Editing a nanobody against ribosomal protein L14e

The target was 50S ribosomal protein L14e: MPAFSVGRICVKKRGREKGLRCVIVDEIDENYVLVTGPKKLSGVRRRRVNVDHLAPTEKAVRIRRGASDQDVLAALTRANLTSFLSGLPETPKSQEGEVPGNPSK

The starting nanobody, numbered sequentially along its chain, was: QVQLQESGGGLVQAGGSLRLSCAASGYISSINAMGWYRQAPGKEREFVAAINSGGITNYADSVKGRFTISRDNAKNTVYLQMNSLKPEDTAVYYCAALTVSGSIFSYWGQGTQVTVSS

All structures and effects on binding described here were computed, and none was tested by experiment.

The first step, S29D, ranked better than the starting design. In the nanobody's CDR1, Ser29 had only grazed target Lys18. Aspartate packed against that lysine and formed a salt bridge with it, a pairing of opposite charges that probably explained the gain. The edit became part of the parent sequence.

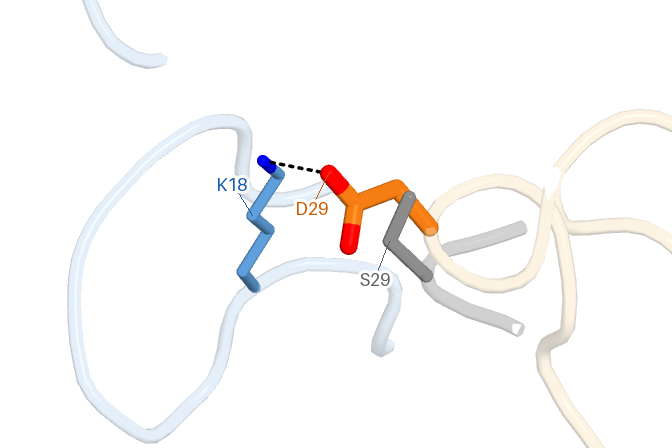
S29D beside target Lys18, with the old side chain in gray, the new one in orange and the target in blue. These views use one predicted model apiece and draw its polar contacts as dashes; a bond that most other predictions lack is treated as absent in the text.

With N52S, predicted binding was much weaker. Asn52 in CDR2 had hydrogen-bonded to the backbone of target Ser42 and Ser86, linking two stretches far apart in sequence. The variant could not be placed reliably, perhaps because serine was too short to bridge them. Asn52 stayed.

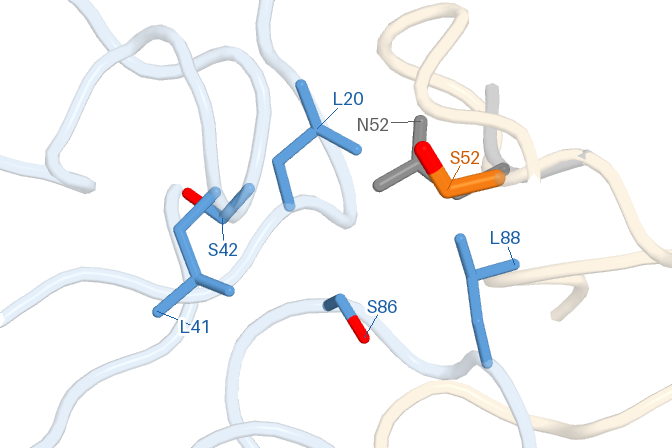
N52S overlaid on the parent's pose, near target Leu20, Ser42, Ser86 and Leu88.

G54S scored far below the parent sequence and was dropped. Gly54 in CDR2 had made only glancing contact with target Leu20, yet the variant had no dependable binding pose. Glycine allows unusual backbone angles, which may have mattered here, but the contacts did not explain the loss.

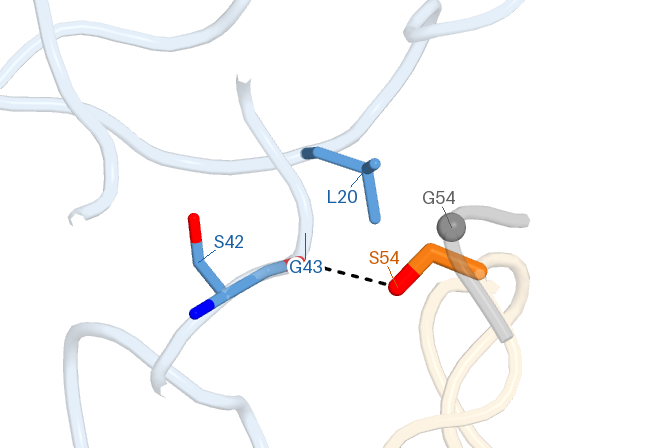
G54S with target Leu20, Ser42 and Gly43.

D29M+S53I+S101G ranked far worse. Methionine removed the charge that had paired with target Lys18. The two serines had contributed little contact, Ser53 in CDR2 brushing target Lys18 and Leu20, and Ser101 in CDR3 brushing target Arg21. No convincing complex emerged, and the loss could not be assigned to one edit. None was kept.

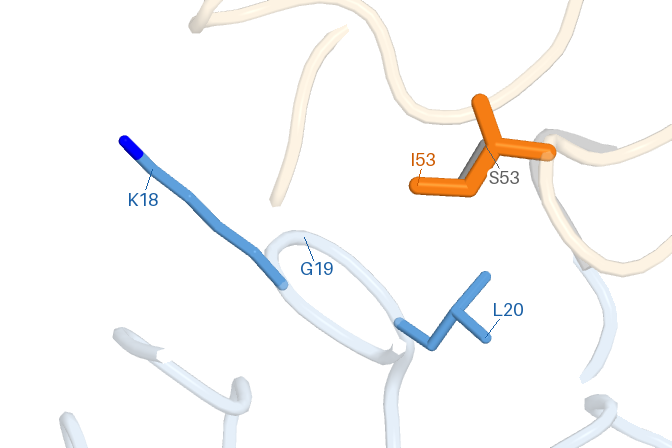
S53I overlaid on the parent's pose, beside target Lys18, Gly19 and Leu20.

I51M was expected to hurt binding and was set aside. Both isoleucine and methionine at this CDR2 position only just reached target Leu88, so the contacts offered no explanation.

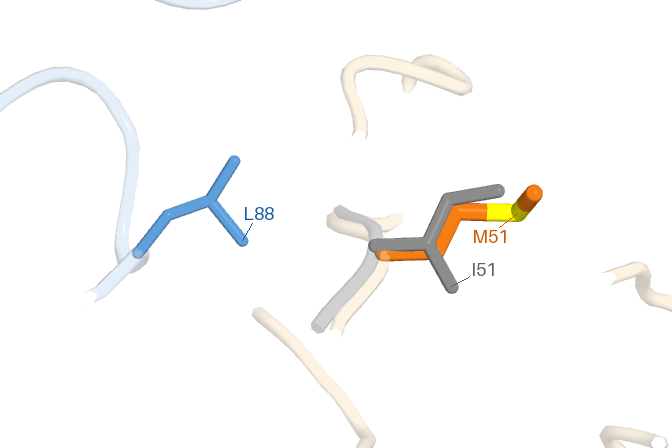
I51M next to target Leu88.

N32L improved predicted binding. Asn32 in CDR1 had hydrogen-bonded to the backbone of target Gly19, whereas leucine packed against target Leu20, Arg21 and Gly87. That broader packing apparently outweighed the lost bond and two losses elsewhere, the salt bridge from binder Asp29 and a backbone hydrogen bond from binder Thr99 to target Arg21. The parent sequence now carried S29D+N32L.

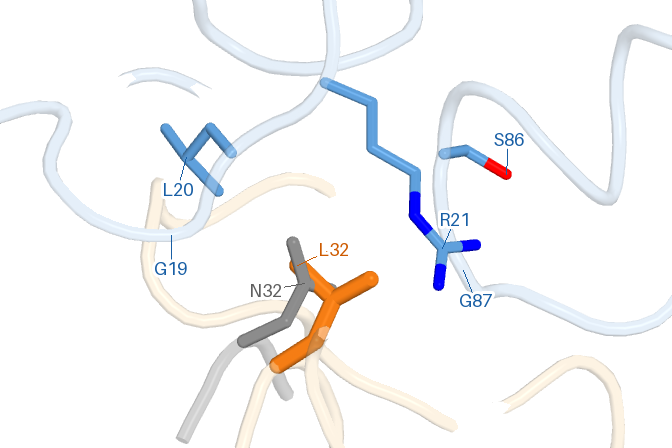
N32L among target Gly19, Leu20, Arg21 and Gly87.

The next step, N52V, scored far below the parent sequence. Valine has no polar side-chain group to replace the bonds from Asn52 to the backbone of target Ser42 and Ser86, and the variant found no reliable pose. Together with the serine result, this suggested a need for both the reach and the hydrogen bonding of asparagine, which was retained.

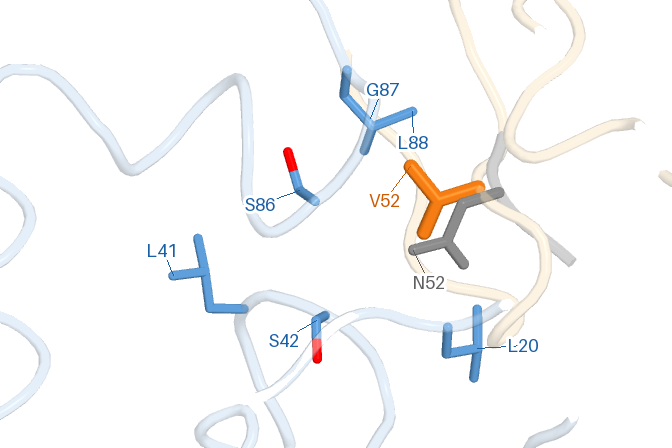
N52V superimposed on the parent's pose, with target Leu20, Ser42, Ser86 and Leu88.

N58I reduced predicted binding and was not kept. Asn58 in CDR2 had rested against target Leu88 while hydrogen-bonding to the backbone of target Pro89. Isoleucine kept the Leu88 contact and added one with target Thr91, but the extra packing seemingly did not repay the missing bond.

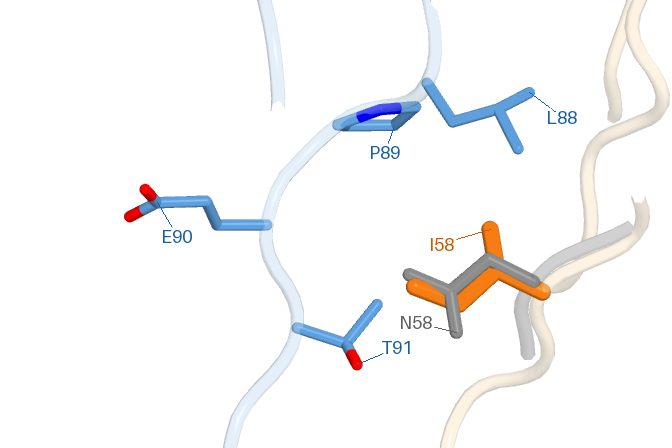
N58I alongside target Leu88, Pro89, Glu90 and Thr91.

V100L ranked far worse. Val100 in CDR3 had packed against target Gly19 and used its own backbone to hydrogen-bond to target Arg21. Leucine preserved the packing but lost the bond. Valine's beta branch favors an extended backbone, so the longer side chain may have disturbed the main-chain geometry the bond required. Valine stayed.

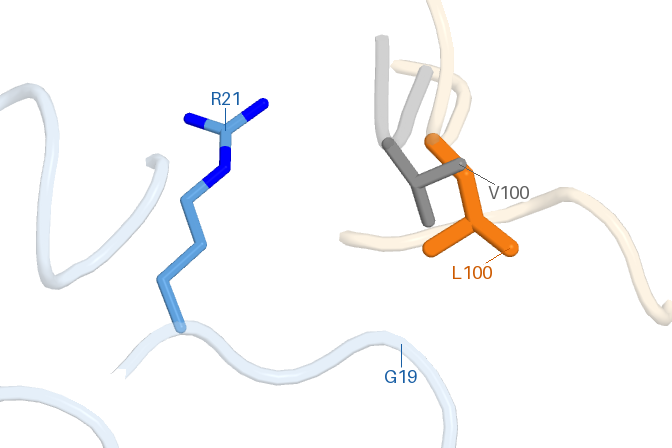
V100L with target Gly19 and Arg21.

D29S+S53I+L98T left predicted binding essentially unchanged. Position 29 made no persistent contact with either side chain, its salt bridge having already gone. Ile53 gained packing against target Gly19 and Leu20, while Thr98 in CDR3 only skimmed target Gly87, where leucine had packed. A gain and a loss may have cancelled, or each may have mattered little. The parent sequence stood.

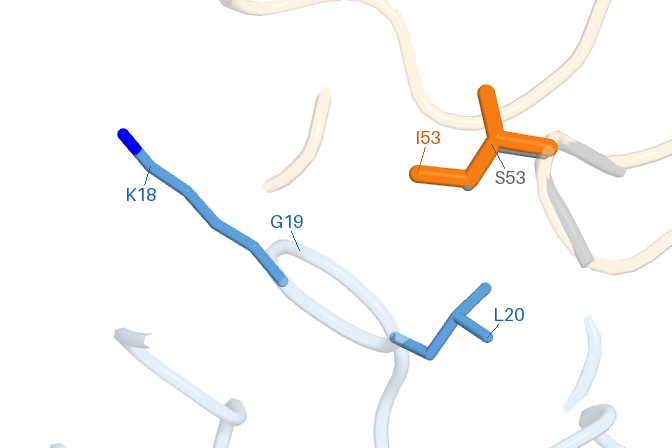
S53I beside target Lys18, Gly19 and Leu20.

Predicted binding was much weaker with A33H+S103V+F105L, which was discarded. In the parent, Ala33 in CDR1 had lightly touched target Gly87 and Leu88. In CDR3, Ser103 had grazed target Phe84, and Phe105 had lain against target Pro89. The variant could not be positioned with confidence. Crowding by histidine and loss of the aromatic ring were both plausible causes, but this step did not separate them.

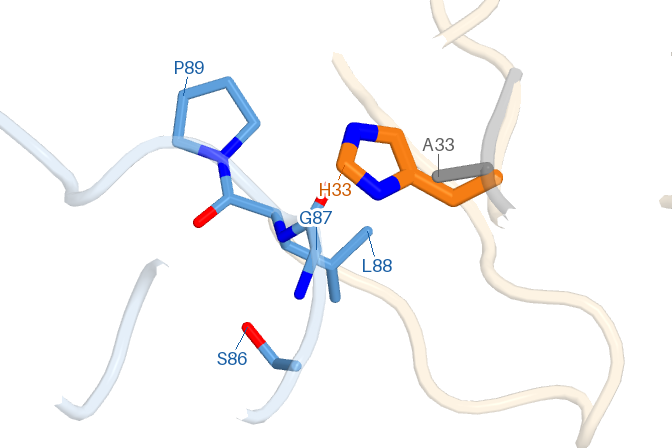
A33H overlaid on the parent's pose, against target Ser86, Gly87, Leu88 and Pro89.

G54S+N58S+S103T scored below the parent sequence and was not carried forward. Ser54 packed against target Leu20 and hydrogen-bonded to the backbone of target Ser42, and Thr103 packed against target Phe84. However, Ser58 lost the bond to target Pro89, and binder Ile56 came away from target Gly43. The missing bond echoed N58I and may have contributed. Serine did fit at position 54 in this background, so glycine was not an absolute requirement there.

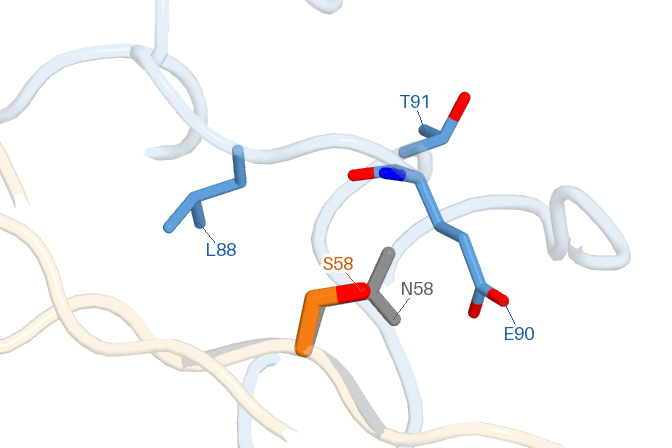
N58S near target Leu88, Glu90 and Thr91, with the old binder overlaid on the new pose.

I51G+G102A+I104D ranked worse, leaving the parent sequence as it was. Position 51 still grazed target Leu88, Ala102 in CDR3 kept the backbone hydrogen bond to target Arg21, and position 104 had no lasting contact before or after. The contacts therefore did not account for the result, although removing two isoleucines could have loosened the nanobody's own packing.

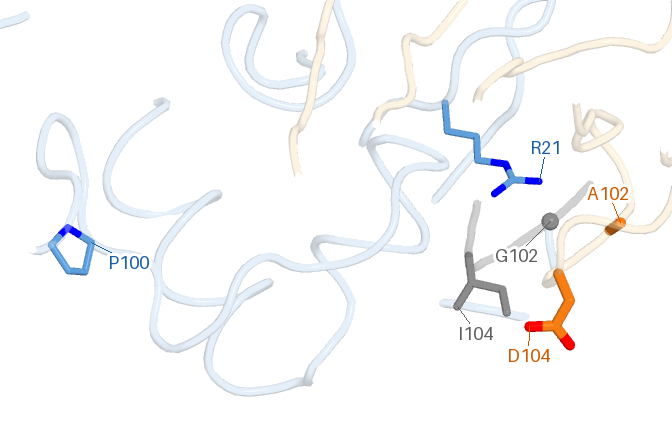
G102A and I104D with target Arg21 and Pro100.

L32V sharply reduced predicted binding. Leucine had reached target Leu20, Arg21 and Gly87, while the shorter valine packed only against target Gly19. Hydrophobicity alone thus seemed insufficient, since valine supplied neither leucine's reach nor the original asparagine's hydrogen bond. Leu32 remained.

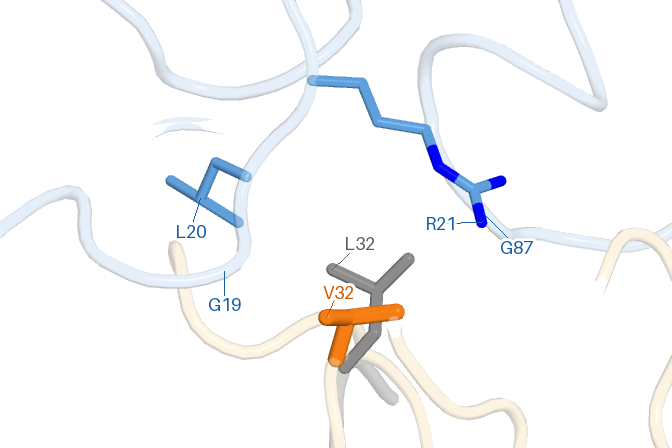
L32V among target Gly19, Leu20, Arg21 and Gly87.

A50V+I51L+F105V scored far below the parent sequence and was dropped. In CDR2, Val50 packed against target Leu88, which alanine had only brushed, and Leu51 made no consistent contact. Val105 scarcely reached target Pro89. The whole pose shifted, so that framework Tyr37 gained a hydrogen bond to the Pro89 backbone while binder Leu32 lost its packing against target Leu20, Arg21 and Gly87. The rearrangement was probably costly, though no single edit could be blamed.

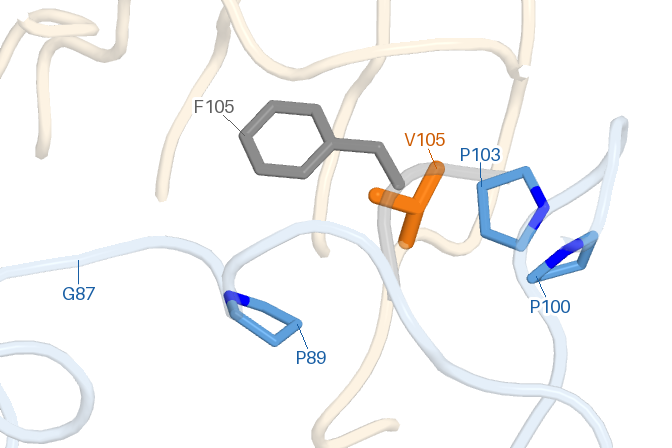
F105V with target Gly87, Pro89, Pro100 and Pro103.

With S53T+S101F+F105Y, predicted binding was stronger. Thr53, like serine, only brushed target Lys18 and Leu20. Phe101 replaced a faint contact to target Arg21 with packing against Val11 and Ala55, two nonpolar residues in the target's strands. Tyr105 kept a ring against target Pro89 and added a hydrogen bond to the backbone of target Gly87. Binder Thr99 also regained its backbone bond to Arg21. The aromatic edits looked the likeliest contributors, but neither was tested alone. All three edits entered the parent sequence.

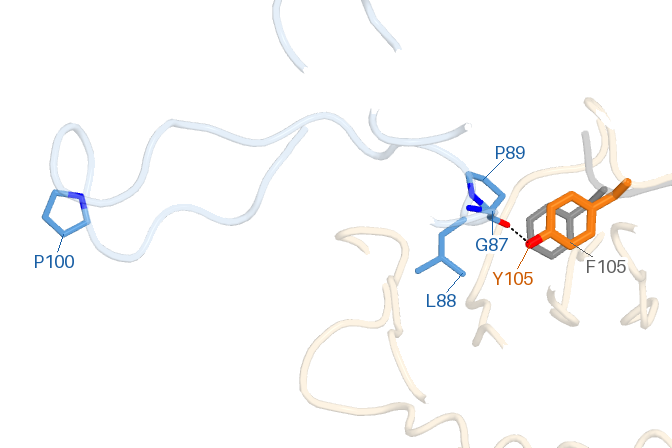
F105Y beside target Gly87, Leu88 and Pro89.

F101W ranked about level with the new parent sequence. Tryptophan covered target Val11 and Ala55 as phenylalanine had, and extended to target Thr57. The smaller ring apparently already captured most of what this patch offered, and Phe101 was kept.

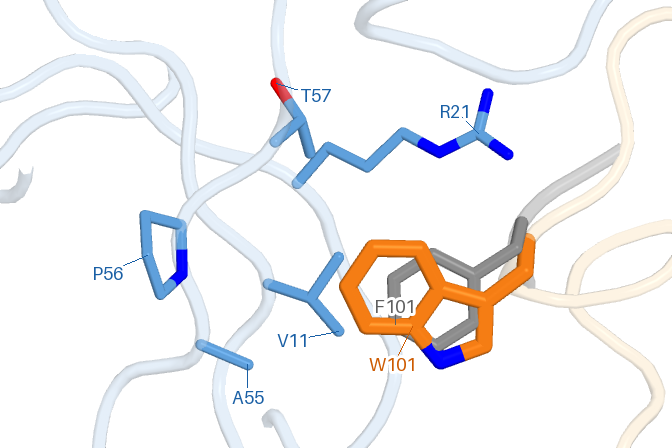
F101W near target Val11, Ala55 and Thr57, with the old binder superimposed on the new pose.

D29S+V100D+Y105M was expected to hurt binding badly and was rejected. Asp29 had only grazed target Lys18, but the other edits altered well-engaged positions. Aspartate put a charge where Val100 had packed against target Gly19, and methionine removed the ring and hydroxyl that had met target Pro89 and Gly87. Either might have done the damage, but there was no trustworthy pose to examine.

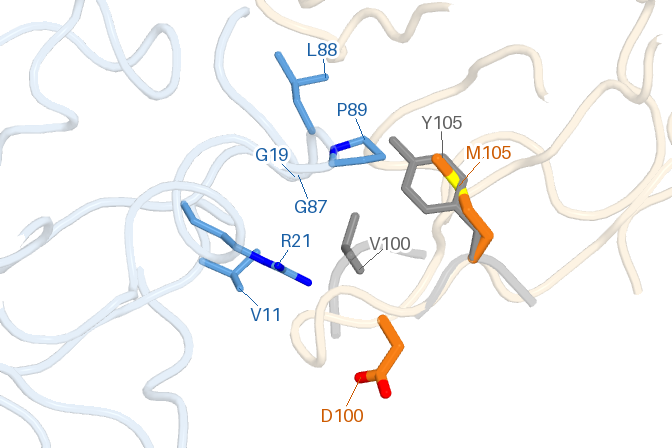
Y105M and V100D overlaid on the parent's pose, with target Gly19, Arg21, Gly87 and Pro89.

L98K ranked worse. Lysine kept leucine's packing against target Gly87 and added a hydrogen bond to its backbone, but neighboring binder Thr99 lost its backbone bond to target Arg21. That loss, or the cost of partly burying a charge, may have outweighed the new bond. Leu98 stayed.

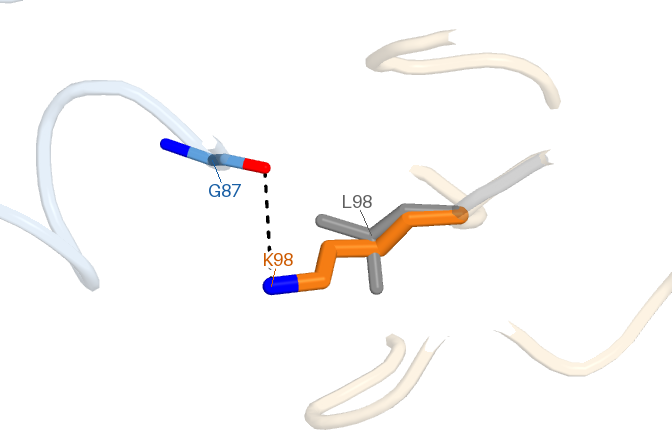
L98K next to target Gly87, with the old binder overlaid on the new pose.

The best design overall carried S29D+N32L+S53T+S101F+F105Y. It ranked far better than the start, and its interface was predicted with confidence.

Its sequence was: QVQLQESGGGLVQAGGSLRLSCAASGYIDSILAMGWYRQAPGKEREFVAAINTGGITNYADSVKGRFTISRDNAKNTVYLQMNSLKPEDTAVYYCAALTVFGSIYSYWGQGTQVTVSS

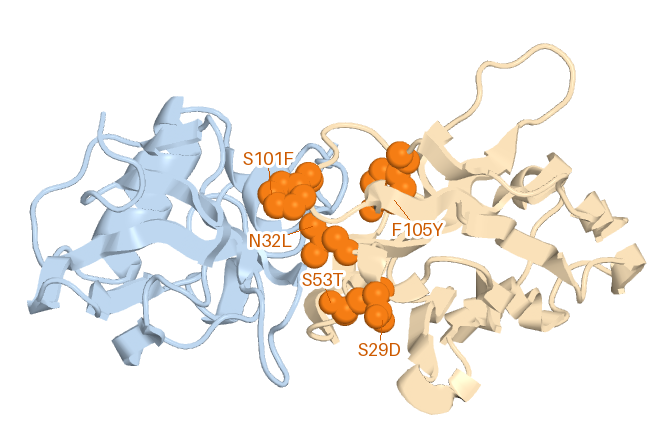
The whole final complex, with the target in pale blue, the binder in pale orange and side chains that differ from the start as orange spheres.

Taken together, the predictions favored a binder that hydrogen-bonded to the target's backbone and surrounded those bonds with well-fitted packing. In CDR2, that meant asparagine at 52 for target Ser42 and Ser86, and asparagine at 58 for target Pro89. Two unedited binder residues supplied nonpolar support, Ile56 against target Leu41 through Gly43 and Leu88, and framework Phe47 against target Pro89 and Thr91. In CDR1, position 32 did best with a leucine long enough to reach target Leu20 and Arg21. Aspartate at 29 helped early, but its salt bridge did not persist.

In CDR3, the predictions favored leucine at 98 against target Gly87, valine at 100 against target Gly19, and a main chain that let Thr99, Val100 and Gly102 all hydrogen-bond to target Arg21. The best-ranked combination also placed an aromatic ring at 101 over target Val11 and Ala55, and tyrosine at 105 against target Gly87 and Pro89. The changes to avoid were replacing either CDR2 asparagine, shortening Leu32, lengthening Val100 and putting lysine at 98. Variants that replaced Ile51 or Gly54, or removed the ring at 105, also ranked lower every time, although much of that evidence came from combined edits.